Minibinder variants against a pentapeptide repeat protein

The target was a pentapeptide repeat-containing protein from Bacillota.

Target sequence: MKRIIKEVFHITNKDVTAKGMDLTKSDLKNSDLQATDLKYGKFDYSNLKATDFSQSDLKGCSFKCSNLEDAVFDGANLNEAIFDKSDLRGASFKECTLDNAKIWMCNVSGISFDNLTLKGAKFDYSDLKDASFRNAFLINVSFKSELKKVIFDGATMDKVTYAILKGNKANLDHVKVI

Starting minibinder: QKAADDEEVVETLDRMDDKVDEFLDKNYPDDPKTRMKIVTKFVKAVRSFLNDPEATPDDLEEAVEEILEEFQ

The predicted pose of the binder on its target:
Amino acid sequence: MKRIIKEVFHITNKDVTAKGMDLTKSDLKNSDLQATDLKYGKFDYSNLKATDFSQSDLKGCSFKCSNLEDAVFDGANLNEAIFDKSDLRGASFKECTLDNAKIWMCNVSGISFDNLTLKGAKFDYSDLKDASFRNAFLINVSFKSELKKVIFDGATMDKVTYAILKGNKANLDHVKVI
Amino acid sequence: QKAADDEEVVETLDRMDDKVDEFLDKNYPDDPKTRMKIVTKFVKAVRSFLNDPEATPDDLEEAVEEILEEFQ
Repeated sequence: MKRIIKEVFHITNKDVTAKGMDLTKSDLKNSDLQATDLKYGKFDYSNLKATDFSQSDLKGCSFKCSNLEDAVFDGANLNEAIFDKSDLRGASFKECTLDNAKIWMCNVSGISFDNLTLKGAKFDYSDLKDASFRNAFLINVSFKSELKKVIFDGATMDKVTYAILKGNKANLDHVKVI
Repeated sequence: QKAADDEEVVETLDRMDDKVDEFLDKNYPDDPKTRMKIVTKFVKAVRSFLNDPEATPDDLEEAVEEILEEFQ
């Protein structure tokens, strides 16, 4: 079953949409899924540890109950992606997009979202200890999570996001409100 | 691998995920710390289930029920 998945991704990944592909219960650890059209793919209950998703189109993908430790999302389109009950420790999100993404009940401790623009994203009920949003641009972002040890230095945010962060005891000494 | 029962396995996983969500929303709607504690145990149970070729869907259901009873 999983042998065909790797062959499909290597043969057709740039010229064929894998829209809505069901990869539920997959073991894709250490896999190369770079620069692949995976829009609306379902990766629920999967082992995706150290999977390379760099530059991939992951719009609307679902990552429920998945191991994403050390996964690489650099330059990926994660708009509208859903991470639910997933482990993201060590993952990289450099230069990705996360507009309207949902990160619910996930472990994102120590993760850097520095310099990203995050419009409409939700980080609810998640472990954000030592996560960083340095110099991020945060518009309409939900943080129904404990924020005491989250870094927001240099971030810019709208008034509603600021009020949410302040209500959850974030350290906002060095932020800009627009 | 549980190829012969894949559809039943996925249906059980989805049902247990829904059960955990309903429990969290009913009992801990405003308690992120406890919610993550329960979720962590649930995810561990799911991983053990998927990594054990002899585990059955009933084994997962029993494990989830034990987790939720701990927090009632």

All structures and changes in binding described here were predicted, and none was measured.

The first variant was V9K+L13M+R35V, and its predicted binding was, in a word, worse than that of the starting design, the initial baseline. In binder helix 1, Lys9 still lay against target Lys25, while Met13 kept target Tyr45 but lost Lys25. In helix 2, Val35 touched target Met105 as well as Tyr125. The lost packing or the neighbouring positive charges may have outweighed that gain.

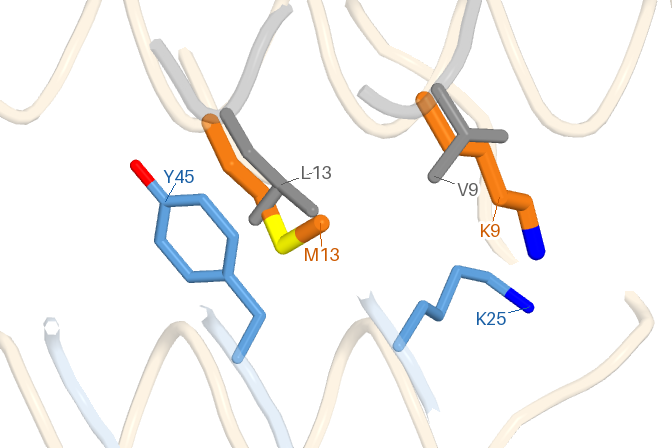
L13M and V9K beside target Lys25 and Tyr45, with old side chains in gray, new ones in orange and target residues in blue. Here and below, any dashes link polar atoms that lie close in one sampled model; the discussion ignores those that don't recur across predictions.

L13V+R35V+L50E seemed to leave predicted affinity lower. Val35 again reached target Met105, but binder positions 13 and 50 both lost target Lys25, and the backbone hydrogen bond from position 13 to target Tyr45 disappeared. The two leucines probably covered the lysine's hydrocarbon stem better than a short valine and a charged glutamate.

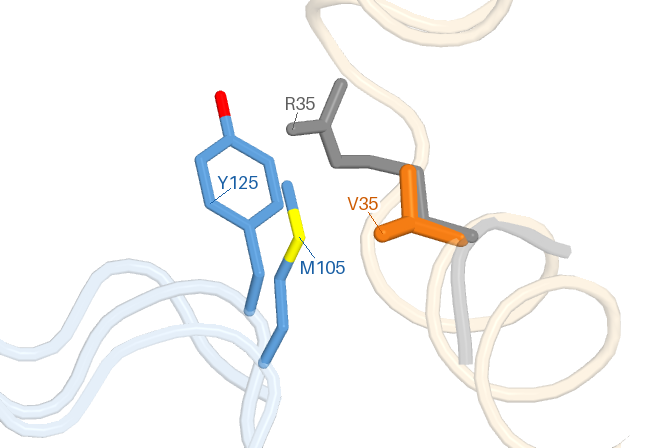
R35V with target Met105 and Tyr125.

With A4E+V20A+M36R, modelled binding suffered. Binder Met36 had rested on target Met105 and Tyr125, whereas Arg36 lay against Asp127 instead. Ala20 lost a faint contact with target Lys85, and loop position 4 stayed off the interface. Giving up hydrophobic contact without gaining hydrogen bonds may have been the cost.

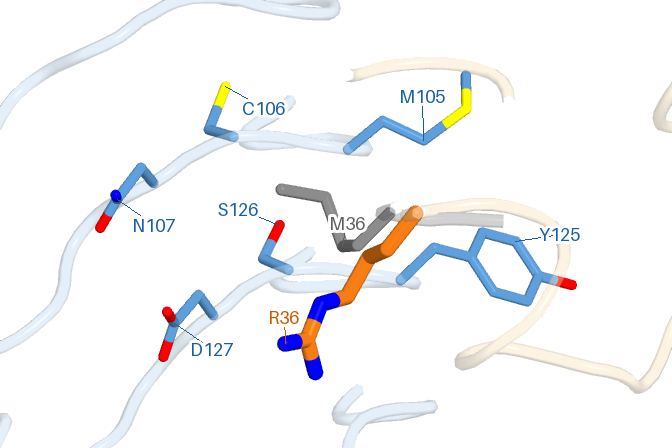
M36R with target Met105, Tyr125 and Asp127.

Built from the baseline, D21Y+P32L+R47T was predicted to be a far weaker binder. It could not be placed reliably, so its contacts were unknown. The swaps removed binder Asp21's salt bridge to target Lys85, along with the side chains that had met target Tyr125 (Pro32) and Asn67 (Arg47).

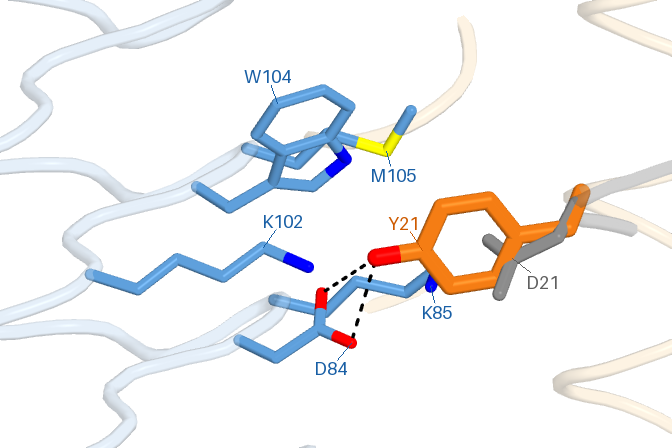
D21Y with target Asp84, Lys85 and Trp104.

Against the baseline, L13Y+P29R+V39D was computed to be far worse, with no dependable bound structure. Binder Val39 had sat against target Lys85 and Met105, where a partly buried carboxylate could be costly. Tyrosine may also have crowded the binder's Leu13 site, while its loop residue Pro29 had only grazed target Tyr125.

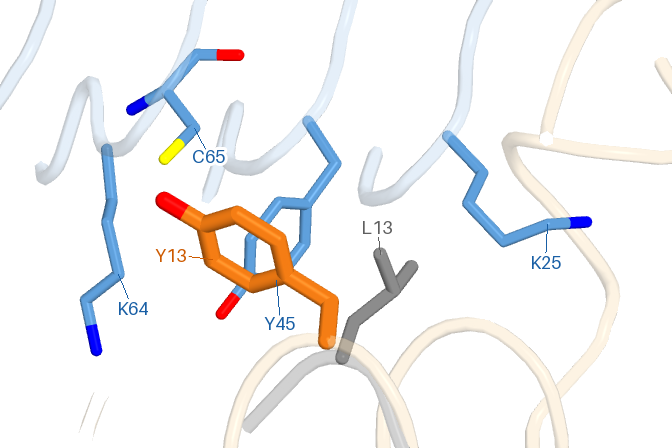
L13Y laid onto the baseline pose, with target Lys25 and Tyr45.

Once L13M+R35V+Q72A was made, the predicted interaction was severely undermined. The contacts did not explain this. Binder Met13 kept the leucine's interactions, Val35 added target Met105, and terminal position 72 stayed clear. Binder Asp6, Pro32 and Met36 even gained packing against target Lys25, Ser145 and Cys106, respectively.

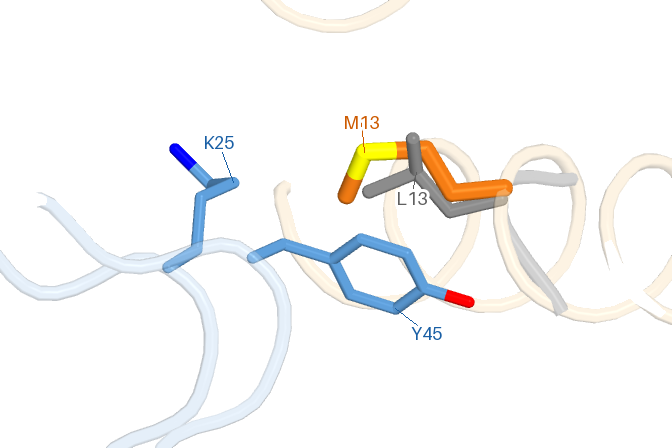
L13M with target Lys25 and Tyr45.

The prediction for D14E+M36F+V46L was, in short, much worse, and no trustworthy pose emerged. Binder Asp14 had hydrogen-bonded to target Tyr45, Val46 had brushed the same residue, and Met36 had covered target Met105 and Tyr125. Each swap enlarged a side chain, so crowding was a possible cause.

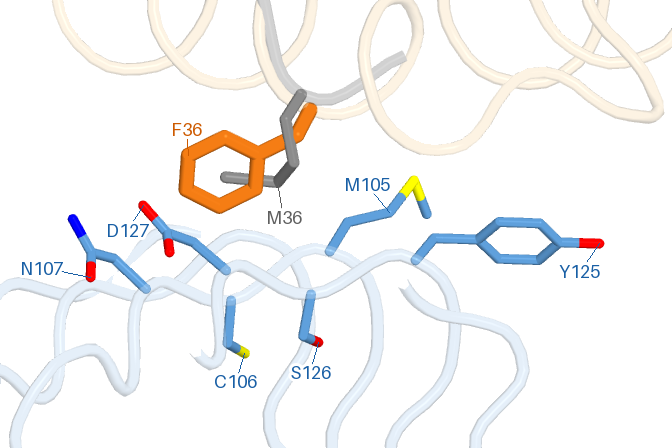
M36F laid onto the baseline pose, with target Met105 and Tyr125.

D14K+D17Q+V39Q appeared to leave computed affinity far lower, with the binder's placement uncertain. Binder Asp17 had formed salt bridges with target Lys64 and Lys85, which neutral glutamine cannot replace. Lys14 reversed a charge near this lysine-rich surface, and Gln39 made a hydrophobic contact position polar. Poorer charge matching plausibly contributed.

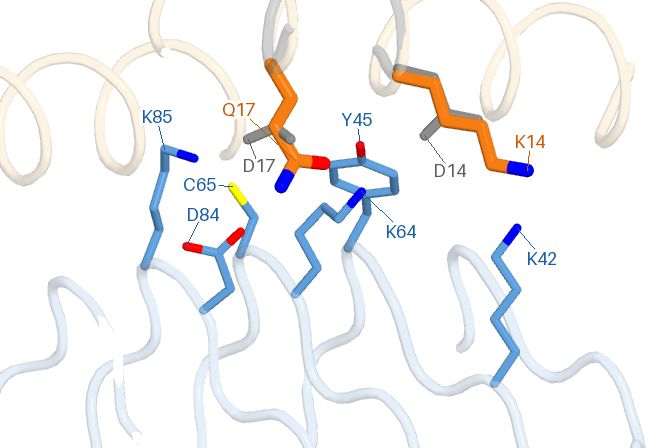
D17Q and D14K laid onto the baseline pose, with target Tyr45, Lys64 and Lys85.

As for D21Y+P29F+K33R, predicted binding suffered badly, and the complex had no reliable geometry. Binder Pro29 and Lys33 had only skimmed target Tyr125 and Glu146. Suspicion therefore fell on losing the salt bridge between binder Asp21 and target Lys85, although D21Y was not tested alone.

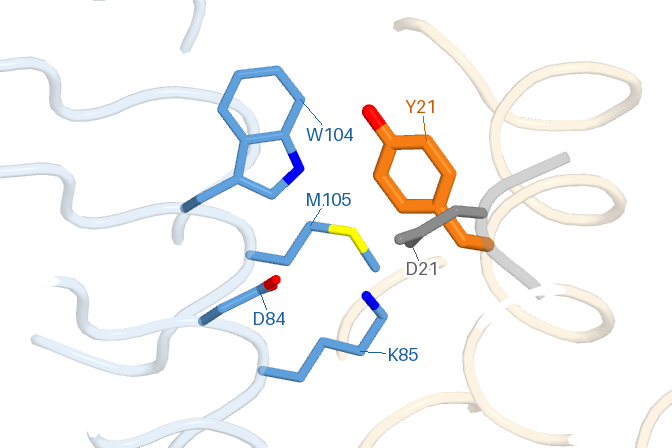
D21Y with target Asp84, Lys85, Trp104 and Met105.

The Q1W+R35F+V39Y variant was expected to bind far more weakly than the baseline, and its pose was unresolved. Binder Gln1 had made no lasting contact, but Arg35 had leaned on target Tyr125, and Val39 on target Lys85 and Met105. Aromatic rings one helical turn apart may have been too bulky there.

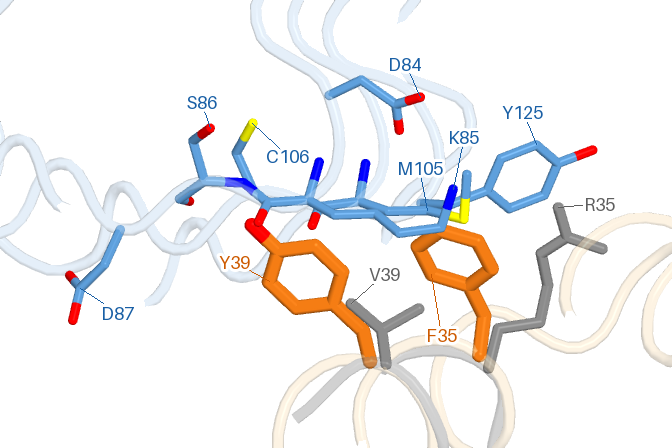
V39Y and R35F laid onto the baseline pose, with target Lys85, Met105 and Tyr125.

Compared with the baseline, L13W+R35F+V43W came out far worse in prediction, without a credible docking position. Binder Leu13 had fitted against target Lys25 and Tyr45, and Val43 against target Lys85. Tryptophans at both sites, plus Phe35, may have held the helices away from the target.

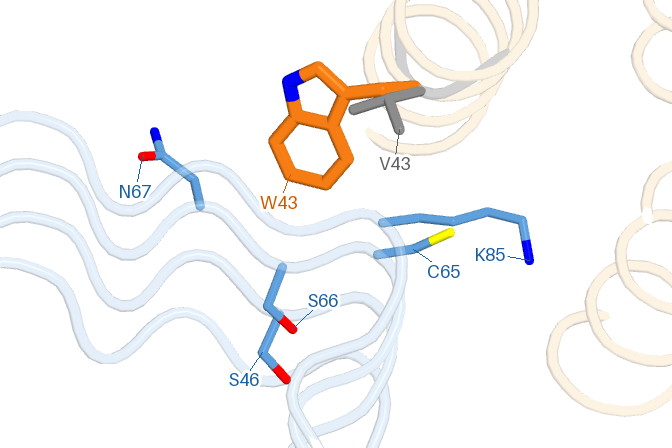
V43W laid onto the baseline pose, with target Cys65, Asn67 and Lys85.

With E22A+R35V+M36R in place, the predicted interaction was strengthened, and this variant became the baseline. Binder Arg36 traded methionine's packing for hydrogen bonds to the backbone of target Met105 and Tyr125 and contact with Ser126. Binder Val35 packed against both Met105 and Tyr125, Asp6 gained packing on target Lys25, and Ala22 stayed off the interface. R35V and M36R had each appeared in poorer variants, so they may have worked as a pair, with valine supplying hydrophobic cover while arginine donated hydrogen bonds. Their earlier companion swaps could also have masked a benefit.

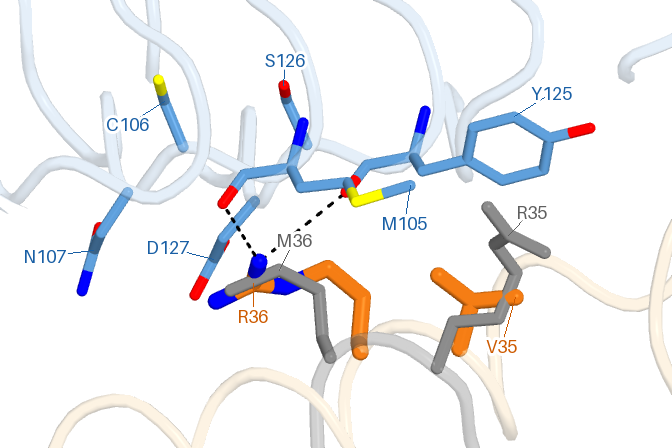
M36R and R35V with target Met105, Tyr125 and Ser126.

Put briefly, D6F+D21E+R36Q was predicted to be far worse than the new baseline, and no clear binding mode was found. Binder Phe6 could not keep the salt bridge to target Lys25, and Glu21 lengthened the acid paired with target Lys85. Gln36 may have been too short for arginine's bonds to the target backbone.

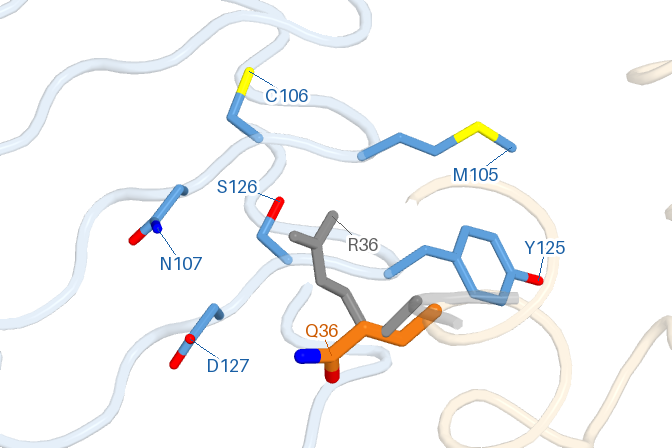
R36Q with target Met105, Tyr125 and Ser126.

V10D+D21W+L50I seemed to leave modelled affinity much lower and the pose in doubt. On the binder, Asp10 put a charge where valine had touched target Thr24, Trp21 removed an acid paired with target Lys85, and Ile50 reshaped a side chain that had met target Lys25. Any of these could have contributed.

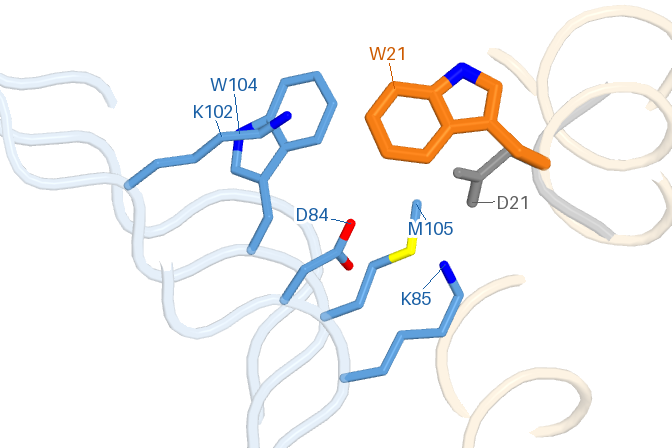
D21W laid onto the baseline pose, with target Asp84, Lys85 and Trp104.

In the case of D17E+R36L+R47H, computed binding suffered heavily, and the new contacts could not be read. Binder Leu36 had no side-chain donors for the target backbone, and the longer Glu17 may have misaligned the salt bridges to target Lys64 and Lys85. Binder Arg47 had been in only marginal contact with target Ser66 and Asn67.

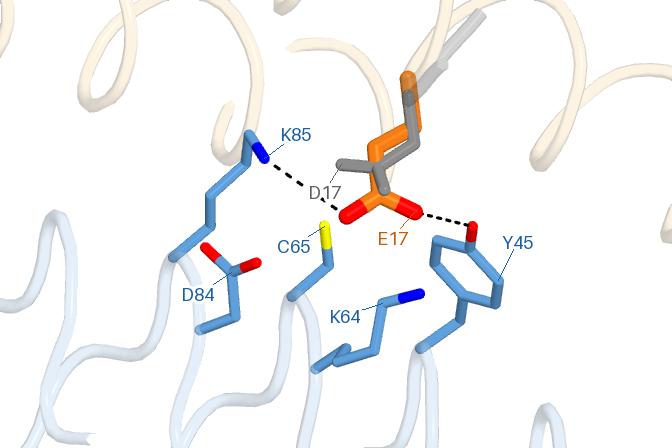
D17E with target Lys64, Asp84 and Lys85.

Made from the baseline, F42Y+V46T+P57V was predicted to be the stronger binder and was carried forward. Binder Tyr42 lay against target Cys65 and Lys85 as phenylalanine had, Thr46 still only grazed target Tyr45, and Val57 in helix 3 made no lasting contact. These unchanged contacts did not explain the gain, though the added hydroxyls may have suited the partly polar surface.

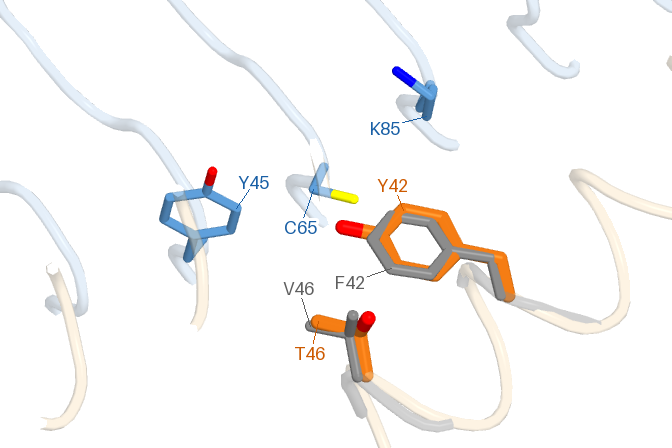
F42Y and V46T with target Tyr45, Cys65 and Lys85.

Set against that baseline, V9K+V10I+P29G was computed to be worse. Binder Lys9 lost target Lys25, and Ile10 merely brushed target Thr24 and Asp44, where valine had packed against Thr24 and Lys25. Gly29 lost proline's backbone hydrogen bond to target Tyr125, perhaps by loosening the loop. Binder Tyr42 also left target Cys65, and relief of the like-charge approach between binder Asp21 and target Asp84 apparently did not compensate.

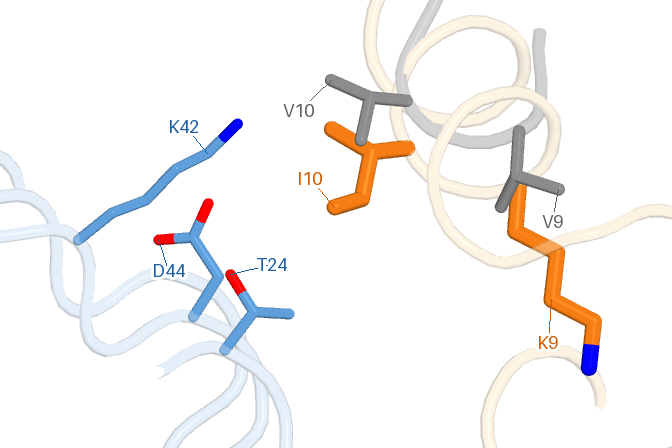
V10I and V9K with target Thr24, Lys42 and Asp44, the old binder laid onto the new pose.

After V10W+V20W+Y42F, the modelled interaction was greatly weakened and no convincing complex formed. Tryptophan may have been too large for binder position 10, against target Thr24 and Lys25, or for position 20, near target Lys85. Phe42 had been compatible with a defined pose earlier, which made the tryptophans the likelier cause.

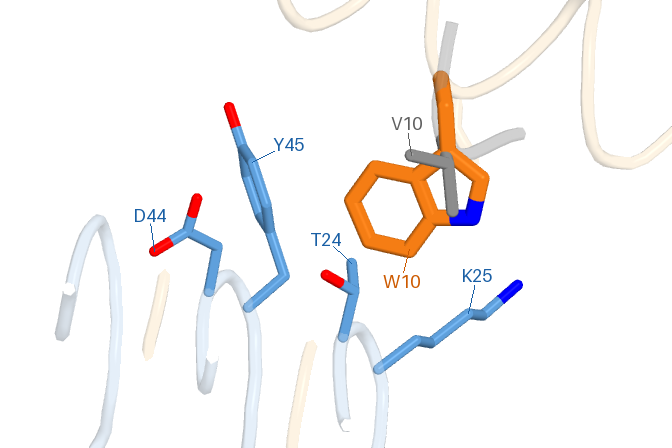
V10W with target Thr24, Lys25, Asp44 and Tyr45.

The best design overall carried E22A+R35V+M36R+F42Y+V46T+P57V and was predicted to bind far better than the start.

Final sequence: QKAADDEEVVETLDRMDDKVDAFLDKNYPDDPKTVRKIVTKYVKATRSFLNDPEATVDDLEEAVEEILEEFQ

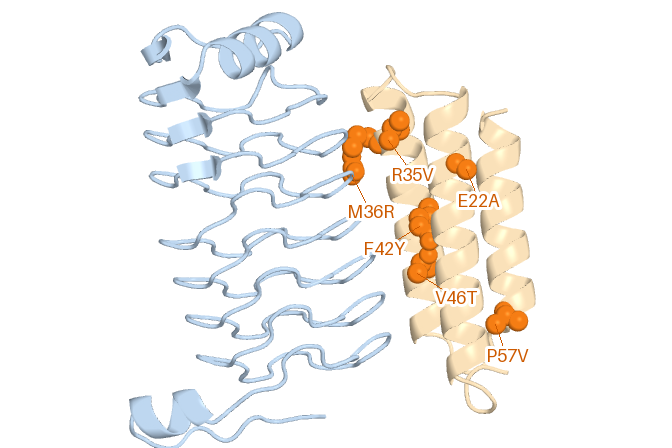
The whole final complex, with the target in pale blue, the binder in pale orange and side chains that differ from the start as orange spheres.

Against this target, the predictions favored short acids and modest aliphatic side chains along binder helix 1. Asp6 paired with target Lys25, Asp17 with Lys64 and Lys85, and Asp21 with Lys85. Binder Val9, Val10 and Leu13, joined by Leu50 from helix 2, covered the target's Thr24, Lys25 and Tyr45 patch, and binder Asp14 hydrogen-bonded to that tyrosine.

On binder helix 2, they favored compact valines at 35, 39 and 43 against target Tyr125, Met105 and Lys85, with Arg36 bonding to the target backbone alongside Val35. Binder Tyr42, introduced together with Thr46 and Val57, supplied a ring over target Cys65 and Lys85. In the final model, binder Pro29 and Pro32 also met target Tyr125, and binder Arg47 formed salt bridges with target Glu69 and Asp87.

The predictions disfavored variants that replaced the binder's interface aspartates, even with glutamate, changed Leu13 or Pro29, or put charges or large aromatics in place of the contacting valines. Because the swaps always came in groups, these preferences were inferred from combinations and were not established for any single position.